# Side-chain swaps in a minibinder against an OmpH family protein

The target is a bacterial outer membrane protein of the OmpH family.

Target sequence: MKPFVVGAWIATFTLLGAGAAAAQQGGGGKVAYVNTQAILKQTPGYAQAESTFTREVETYRVEVQKLQATLDSSASDFEQKSVMLSPTQRDAKRKELTGQQQKLEQRTQELQQKASTRERELLQPIQTKVNSVIEGVRAAGNYAVIFDVSAPNSGIVTADKSLDLTQRVIQQLKSGS

Starting binder: MSEEALRRAARRGNLRLFFRFFREAFEDLEREAEERGVSPVEYFEDLEDFLEDFRRFFREVLRR

Modelled complex:
């Protein structure tokens, strides 16, 4: 089973805006980084959220497939019978086909919105817990800033691995639930 | 399956060919999603785009 695409959704762990001015504060100037994408995927509850989302979306795909099959069957029937239909009957069948296409399009749009909303609902409690643990690690270690290297615009080209708190956050998430 | 094939079938008024291309394009979209591992959200975005294109050509093919 393929994982959620979570990278664009979790870019909220970004900078507090105070990072580089360490010369002003004595003890609050150290920094670290995490990979929030890796953390999320290893957080307890993520696999269950992924399974739930996948199962629910599969039912949406089946519903769309049924609507597509209905339209396809109606079009095939119309193609086979159109020469036997009066002009009025052909026009009625065309309106029927148009209605089926409109339903397919409308329902697909509704299900796309539903999937997006459901993904957010399932991931929100997990993201909240990840954010809380990262803040706790930041405070306990007296870090001023923890950067998220999985963010698309992190700007980090290279970094000392001793500053990588990813595994520490993961272990704390697994032990503290 | 490109919208070009759907457009050509619609311009010719060939309903049978049009729905063959529609079915094939829908199946290709499903197969690509599985093979590339696209997210469910991305899948529905792609499907919405495909159906929008289909709607435009569908009206044309039904006009005769």
């Amino acid at each position: 089973m393929k994982p959620f695409v979570v990278g664009a959704w979790i870019a909220t762990f970004t900078l507090l805006g105070a990072g580089a001015a360490a010369a002003q504060q004595g003890g609050g100037g150290k920094v670290a980084y995490v990979n929030t994408q890796a953390i999320l995927k290893q957080t307890p509850g993520y696999a269950q959220a992924e399974s739930t989302f996948t199962r629910e979306v599969e039912t949406y795909r089946v519903e769309v497939q049924k609507l597509q099959a209905t339209l396809d069957s109606s079009a095939s029937d119309f193609e086979q019978k159109s020469v036997m239909l009066s002009p009025t009957q052909r026009d009625a069948k065309r309106k029927e086909l148009t209605g089926q296409q409109q339903k397919l399009e409308q329902r697909t749009q509704e299900l796309q919105q539903k999937a997006s909303t459901r993904e957010r609902e399932l991931l929100q409690p997990i993201q909240t817990k990840v954010n809380s643990v990262i803040e706790g690690v930041r405070a306990a270690g007296n870090y001023a800033v923890i950067f998220d290297v999985s963010a698309p615009n992190s700007g980090i080209v290279t970094a000392d691995k001793s500053l990588d708190l990813t595994q520490r956050v993961i272990q704390q998430l697994k032990s503290g639930s | 399956m490109s919208e070009e094939a759907l457009r050509r079938a619609a311009r010719r008024g060939n309903l049978r060919l049009f729905f063959r291309f529609f079915r094939e394009a829908f199946e290709d979209l499903e197969r690509e999603a599985e093979e590339r591992g696209v997210s469910p959200v991305e899948y529905f975005e792609d499907l919405e785009d495909f159906l929008e294109d289909f709607r435009r050509f569908f009206r044309e093919v039904l006009r005769r």

Every structure and outcome here is computed, not measured.

## L47T

Q: Leu47, in the binder's third helix, rests against target Thr108. Does L47T enhance predicted binding?

A: No, it is greatly diminished, and the model cannot place the binder reliably. Threonine is shorter, more polar and less suited to a helix, so it probably fills leucine's space poorly.

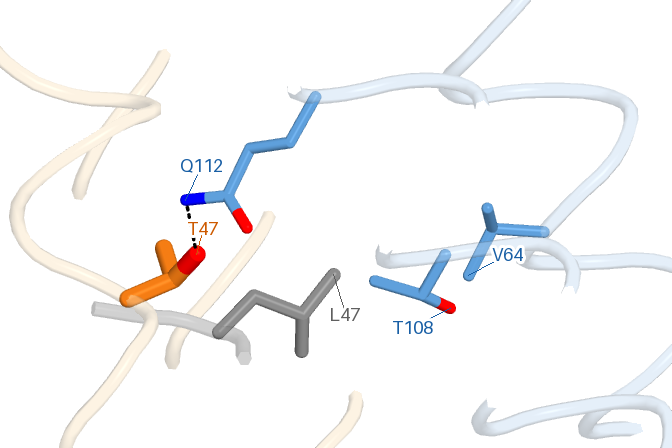
L47T near target Val64, Thr108 and Gln112, with the old side chain gray, the new one orange and target residues blue. Here and below, any dashes link polar atoms that lie close in one sampled model; a bond that most other predictions lack is treated as absent in the text.

## F22G+F26N+R64E

Q: In the binder's second helix, Phe22 meets target Gln68, and Phe26 covers target Val64, Gln65 and Gln68. The binder's last residue, Arg64, grazes target Arg94. Would you expect F22G+F26N+R64E to help engagement?

A: No, it should hinder it badly. No dependable pose emerges. Losing both aromatic rings is the likely cause, though the swaps are not tested separately.

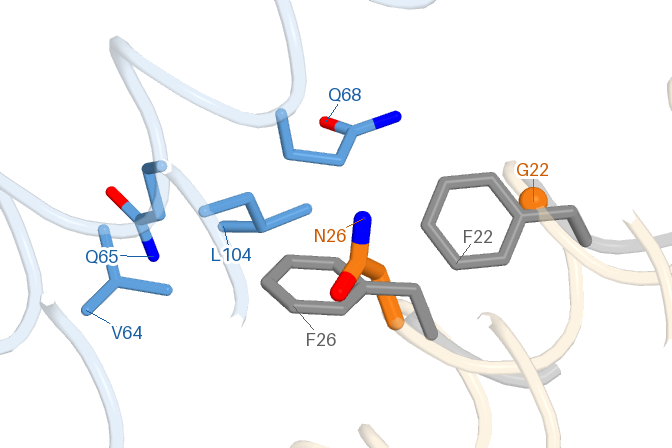
F26N and F22G laid onto the parent's pose, near target Val64, Gln65, Gln68 and Leu104.

## R64S

Q: This time only binder Arg64, lightly touching target Arg94, changes. How does R64S compare with the parent, the best design so far?

A: It probably matches the parent and is not kept. Ser64 hydrogen-bonds to target Arg94 through its backbone, but a bond at a flexible chain end may be worth little.

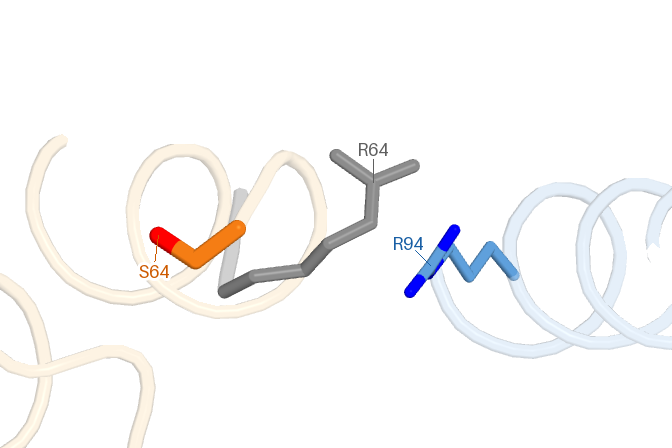
R64S beside target Arg94.

## E45R+E48R+E52K

Q: On the binder's third helix, Glu48 lies against target Gln109, while Glu45 and Glu52 brush target Gln112 and Glu105, respectively. Does E45R+E48R+E52K improve predicted binding, or is it a liability?

A: It improves it greatly and becomes the parent. The new side chains touch the target only lightly. Binder Val41 gains target Ser116 and binder Leu51 gains target Glu105, while binder Phe44 loses target Leu111. Trading negative for positive charge may ease repulsion near the target's Glu105, but no single swap can be credited.

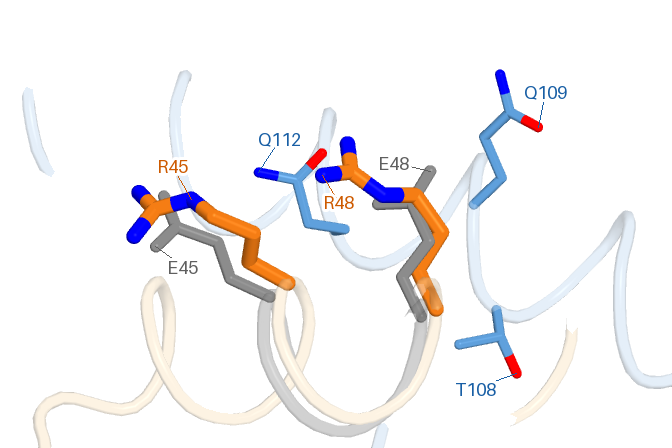
E48R and E45R near target Thr108, Gln109 and Gln112.

## E30Y

Q: Glu30, in the binder's second helix, hydrogen-bonds to target Gln65 in the new parent. What does E30Y do to predicted affinity?

A: It raises it, and the swap is carried forward. Tyr30 lies against target Met1 and Arg61. Binder Phe26 picks up target Gln65, while binder Tyr43 loses target Arg61. A broad ring against methionine and arginine plausibly offers more than an exposed hydrogen bond.

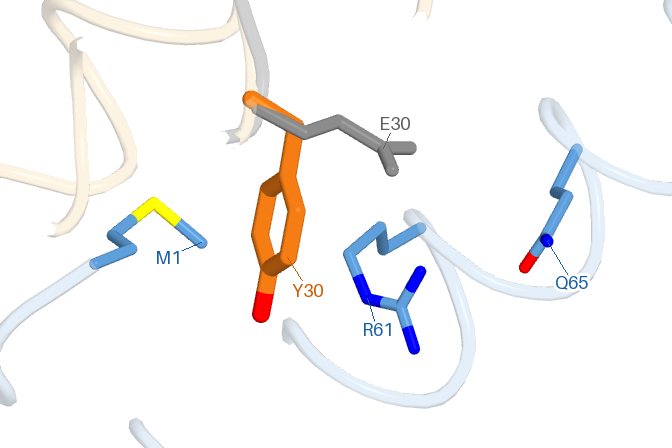
E30Y with target Met1, Arg61 and Gln65.

## L47N+F54W+R55H

Q: Binder Leu47 touches target Thr108, binder Phe54 meets target Leu71 and Gln101, and binder Arg55 contacts target Gln101 and forms a salt bridge with target Glu105. What happens to binding with L47N+F54W+R55H?

A: It likely drops sharply, and the pose becomes uncertain. Asparagine repeats the polar change at position 47, tryptophan may crowd its site, and short, mostly neutral histidine is a poor salt-bridge partner. Any of these could contribute.

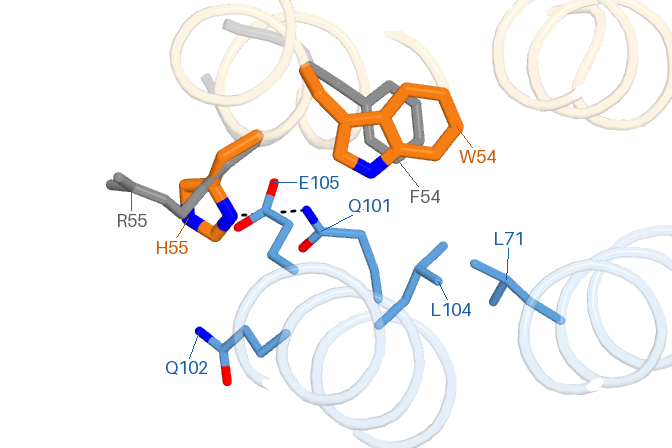
R55H and F54W near target Leu71, Gln101, Leu104 and Glu105.

## F22H+E34D+F44Y

Q: Binder Phe22 contacts target Gln68, binder Glu34 skims target Met1, and binder Phe44 nestles among target Tyr60, Arg61 and Gln112. Is predicted binding enhanced by F22H+E34D+F44Y?

A: No, it is much diminished, with no trustworthy pose. Both phenylalanines become more polar, and burying polar groups without partners is costly. That could explain the loss, although aspartate may also weaken the helix.

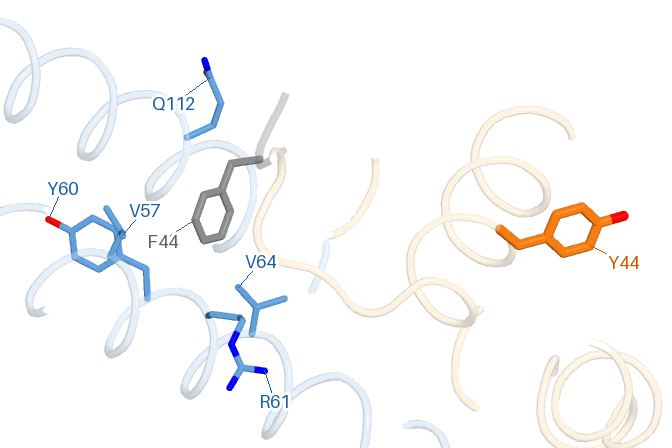
F44Y laid onto the parent's pose, among target Val57, Tyr60, Arg61, Val64 and Gln112.

## E34V+L51M+L62Q

Q: Binder Glu34 grazes target Met1, and binder Leu51 sits against target Leu104, Glu105 and Thr108. Binder Leu62 touches target Leu97 and makes a backbone hydrogen bond to target Arg94. Should E34V+L51M+L62Q help engagement?

A: No, it is expected to hinder it severely. Val34 settles against target Met1, and Met51 keeps the same neighbors. Gln62 hydrogen-bonds to target Thr98 and the Arg94 backbone but gives up Leu97. Binder Leu15 also loses target Phe78, and binder Phe26 loses target Gln68. The new polar bonds apparently cannot replace the lost packing.

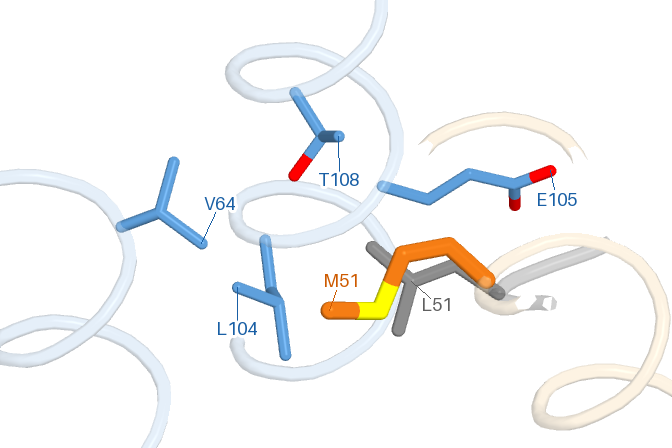
L51M near target Val64, Leu104, Glu105 and Thr108.

## L15F+V41T+F58I

Q: Binder Leu15 meets target Phe78 and Glu79, and binder Val41 meets target Ala115, Ser116 and Glu119. Binder Phe58 spans target Leu71, Leu97, Thr98 and Gln101. How does L15F+V41T+F58I measure up?

A: It probably underperforms the parent by a wide margin. Phe15 reaches further, to target Ala75 and Leu97, and Thr41 hydrogen-bonds to target Glu119 but loses Ala115. Ile58 retains only target Gln101, which makes the missing ring a plausible culprit.

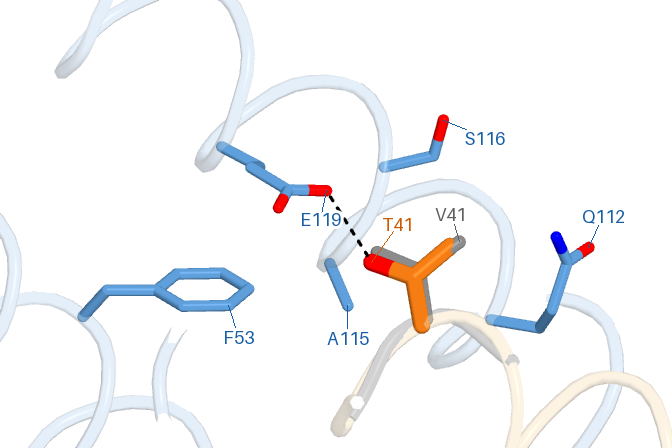
V41T near target Phe53, Ala115, Ser116 and Glu119.

## R64Q

Q: Binder Arg64 has no lasting target contact in this parent. Is R64Q an improvement or a liability?

A: Neither; it is predicted to be neutral, and the parent stays. Gln64 only brushes target Arg94. As with serine, the chain end seems indifferent to the change.

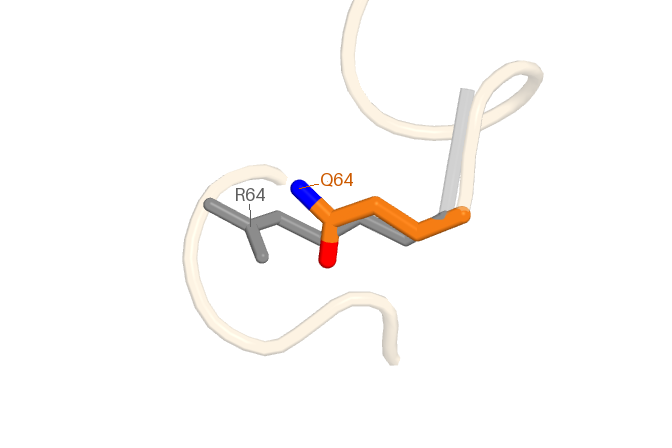
R64Q, with no target residue close enough to draw.

## E3A

Q: Glu3, in the binder's first helix, makes no regular contact with the target. What does E3A do to predicted affinity?

A: It leaves it essentially unchanged and is not adopted. Ala3 stays clear of the target too, so there is presumably little to gain or lose.

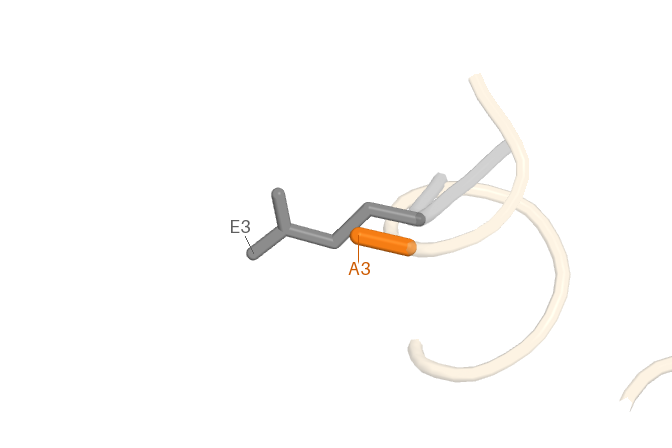
E3A, with no target residue in drawing range.

## F22K+Y30F+F58L

Q: Binder Phe22 touches target Gln68, binder Tyr30 touches target Met1 and Arg61, and binder Phe58 covers the patch around target Leu71 and Leu97. What happens to binding with F22K+Y30F+F58L?

A: It likely falls steeply. Lys22 hydrogen-bonds to target Gln68 and Gln101, and Phe30 keeps tyrosine's contacts. Leu58, like isoleucine, holds only target Gln101. Binder Phe54 loses target Leu71, and binder Arg23 loses its salt bridge to target Asp72. Hydrophobicity alone may be insufficient at position 58, though the other swaps cloud the comparison.

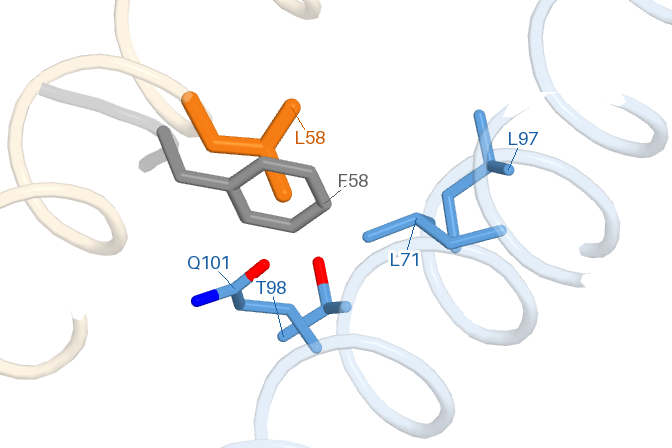
F58L near target Leu71, Leu97, Thr98 and Gln101.

## F58K

Q: Binder Phe58 reaches target Leu71, Leu97, Thr98 and Gln101. Does F58K alone enhance predicted binding?

A: No, it is drastically diminished, and the binder finds no convincing placement. Lysine would bring a charge to a leucine-lined patch. Like isoleucine and leucine, it also lacks the wide ring that seems to bridge this site.

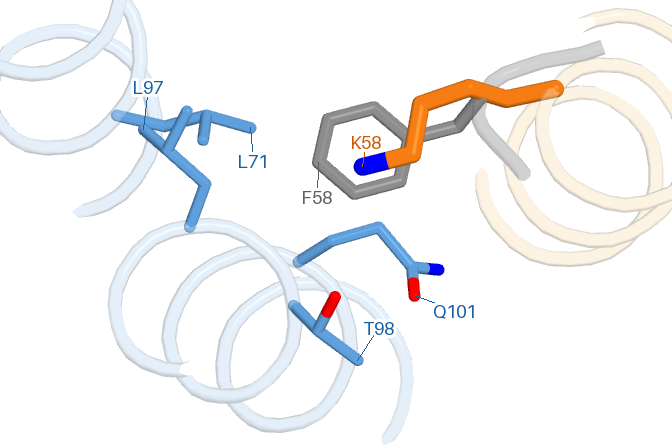
F58K laid onto the parent's pose, near target Leu71, Leu97, Thr98 and Gln101.

## F19M+V38L+E60L

Q: Binder Phe19 rests on target Leu71 and Ala75. Val38, in a binder loop, grazes target Met1 and Lys2, while binder Glu60 has no steady partner. Would you expect F19M+V38L+E60L to help engagement?

A: Yes, it should help, and this becomes the parent. Met19 contacts target Asp72 and Ala75, Leu38 forms a backbone-to-backbone hydrogen bond with target Lys2, and Leu60 stays off the interface. Binder Phe58 loses target Thr98. Flexible methionine or a better-seated loop could account for the gain.

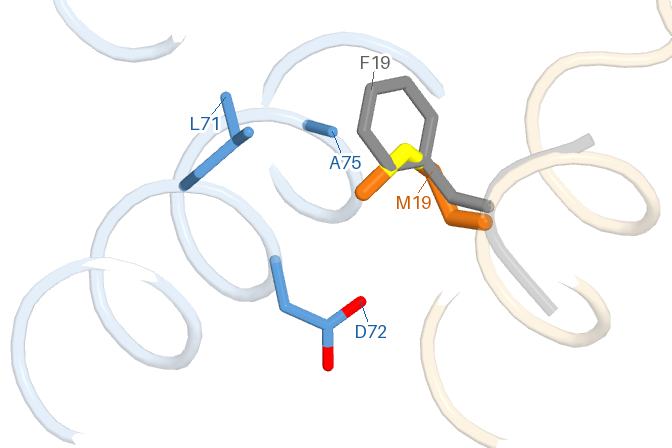
F19M near target Leu71, Asp72 and Ala75.

## G37D

Q: Gly37, in the same binder loop, lightly touches target Met1 and Lys2. How does G37D compare with the parent?

A: It probably matches it and is set aside. Asp37 hydrogen-bonds to the backbone of target Lys2, which binder Ser39 now touches as well. The cost of shedding water or losing glycine's flexibility may cancel those gains.

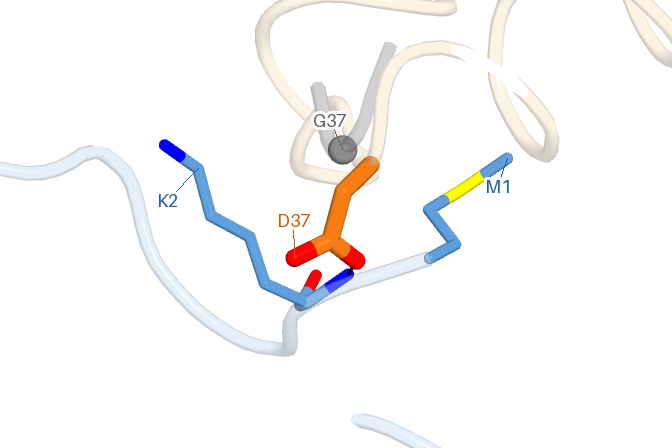
G37D beside target Met1 and Lys2.

## R11E+L38I+L60E

Q: Binder Arg11 and Leu60 have no persistent target contacts, while binder Leu38 bonds backbone-to-backbone with target Lys2. Does R11E+L38I+L60E improve binding, or is it a liability?

A: Neither; it is neutral in the model, so the parent stands. Ile38 preserves the backbone bond, and both glutamates stay off the target. Restoring Glu60 without evident cost suggests that Leu60 contributed little to the earlier gain.

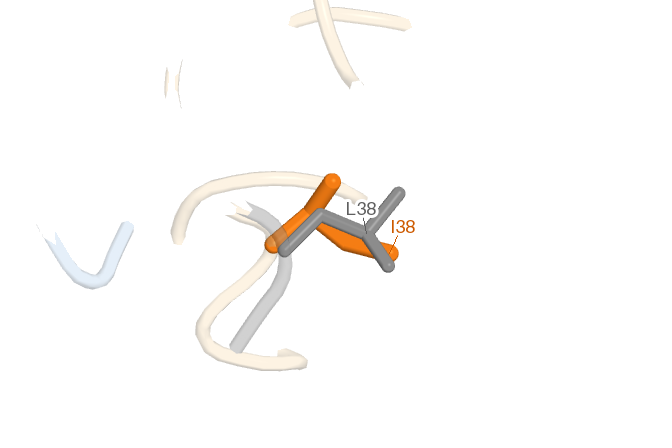
L38I, with no target residue near enough to show.

## Y30L+S39A+Y43K

Q: Binder Tyr30 contacts target Met1 and Arg61, binder Ser39 meets target Phe4 and Val5, and binder Tyr43 touches target Met1. What does Y30L+S39A+Y43K do to predicted affinity?

A: It lowers it greatly. Leu30 touches target Arg61 and Gln65 but not Met1, Ala39 and Lys43 have no stable contacts, and binder Pro40 also loses target Met1. Together, the swaps appear to loosen the hold on the target's N-terminus.

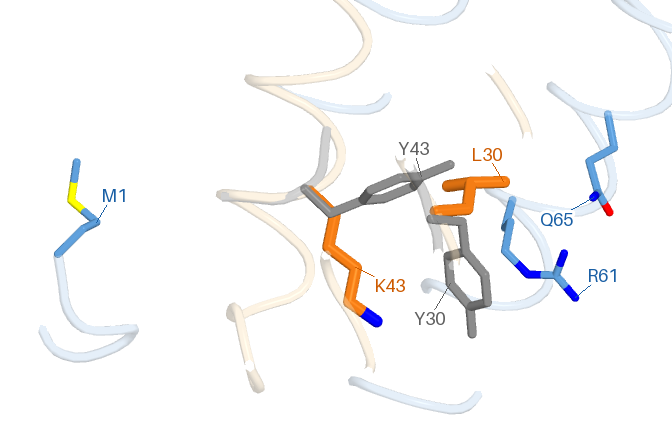
Y30L and Y43K near target Met1, Arg61 and Gln65.

## The final design

The best design carries E45R+E48R+E52K, E30Y and F19M+V38L+E60L. It is predicted to bind far better than the start, with a confidently modeled interface.

Final binder: MSEEALRRAARRGNLRLFMRFFREAFEDLYREAEERGLSPVEYFRDLRDFLKDFRRFFRLVLRR

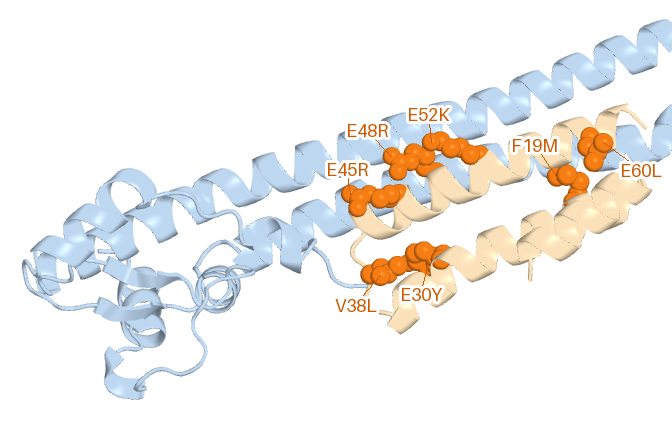
The final complex, with the target pale blue, the binder pale orange and side chains that differ from the start as orange spheres.

## What this target wants

The predictions favor a long, largely hydrophobic face built from the binder's second and third helices. The clearest evidence, from single swaps, supports leucine at 47 against target Thr108, phenylalanine at 58 across target Leu71 and Leu97, and tyrosine at 30 against target Met1 and Arg61. Binder Phe22, Phe26, Phe44 and Phe54, along with Leu15, Val41, Leu51 and Leu62, also look worth keeping, though they are only changed in groups. Methionine suits position 19.

Around that face, the models favor positive charge across binder positions 45, 48 and 52, and retain salt bridges from binder Arg23 to target Asp72 and from binder Arg55 to target Glu105. Binder residues 38 to 43 hold the target's N-terminus through packing and a backbone bond. Positions 3, 11, 37, 60 and 64 appear more tolerant.

The changes to avoid, by these predictions, are shrinking the main hydrophobic side chains or making them polar, even when a new hydrogen bond comes in exchange.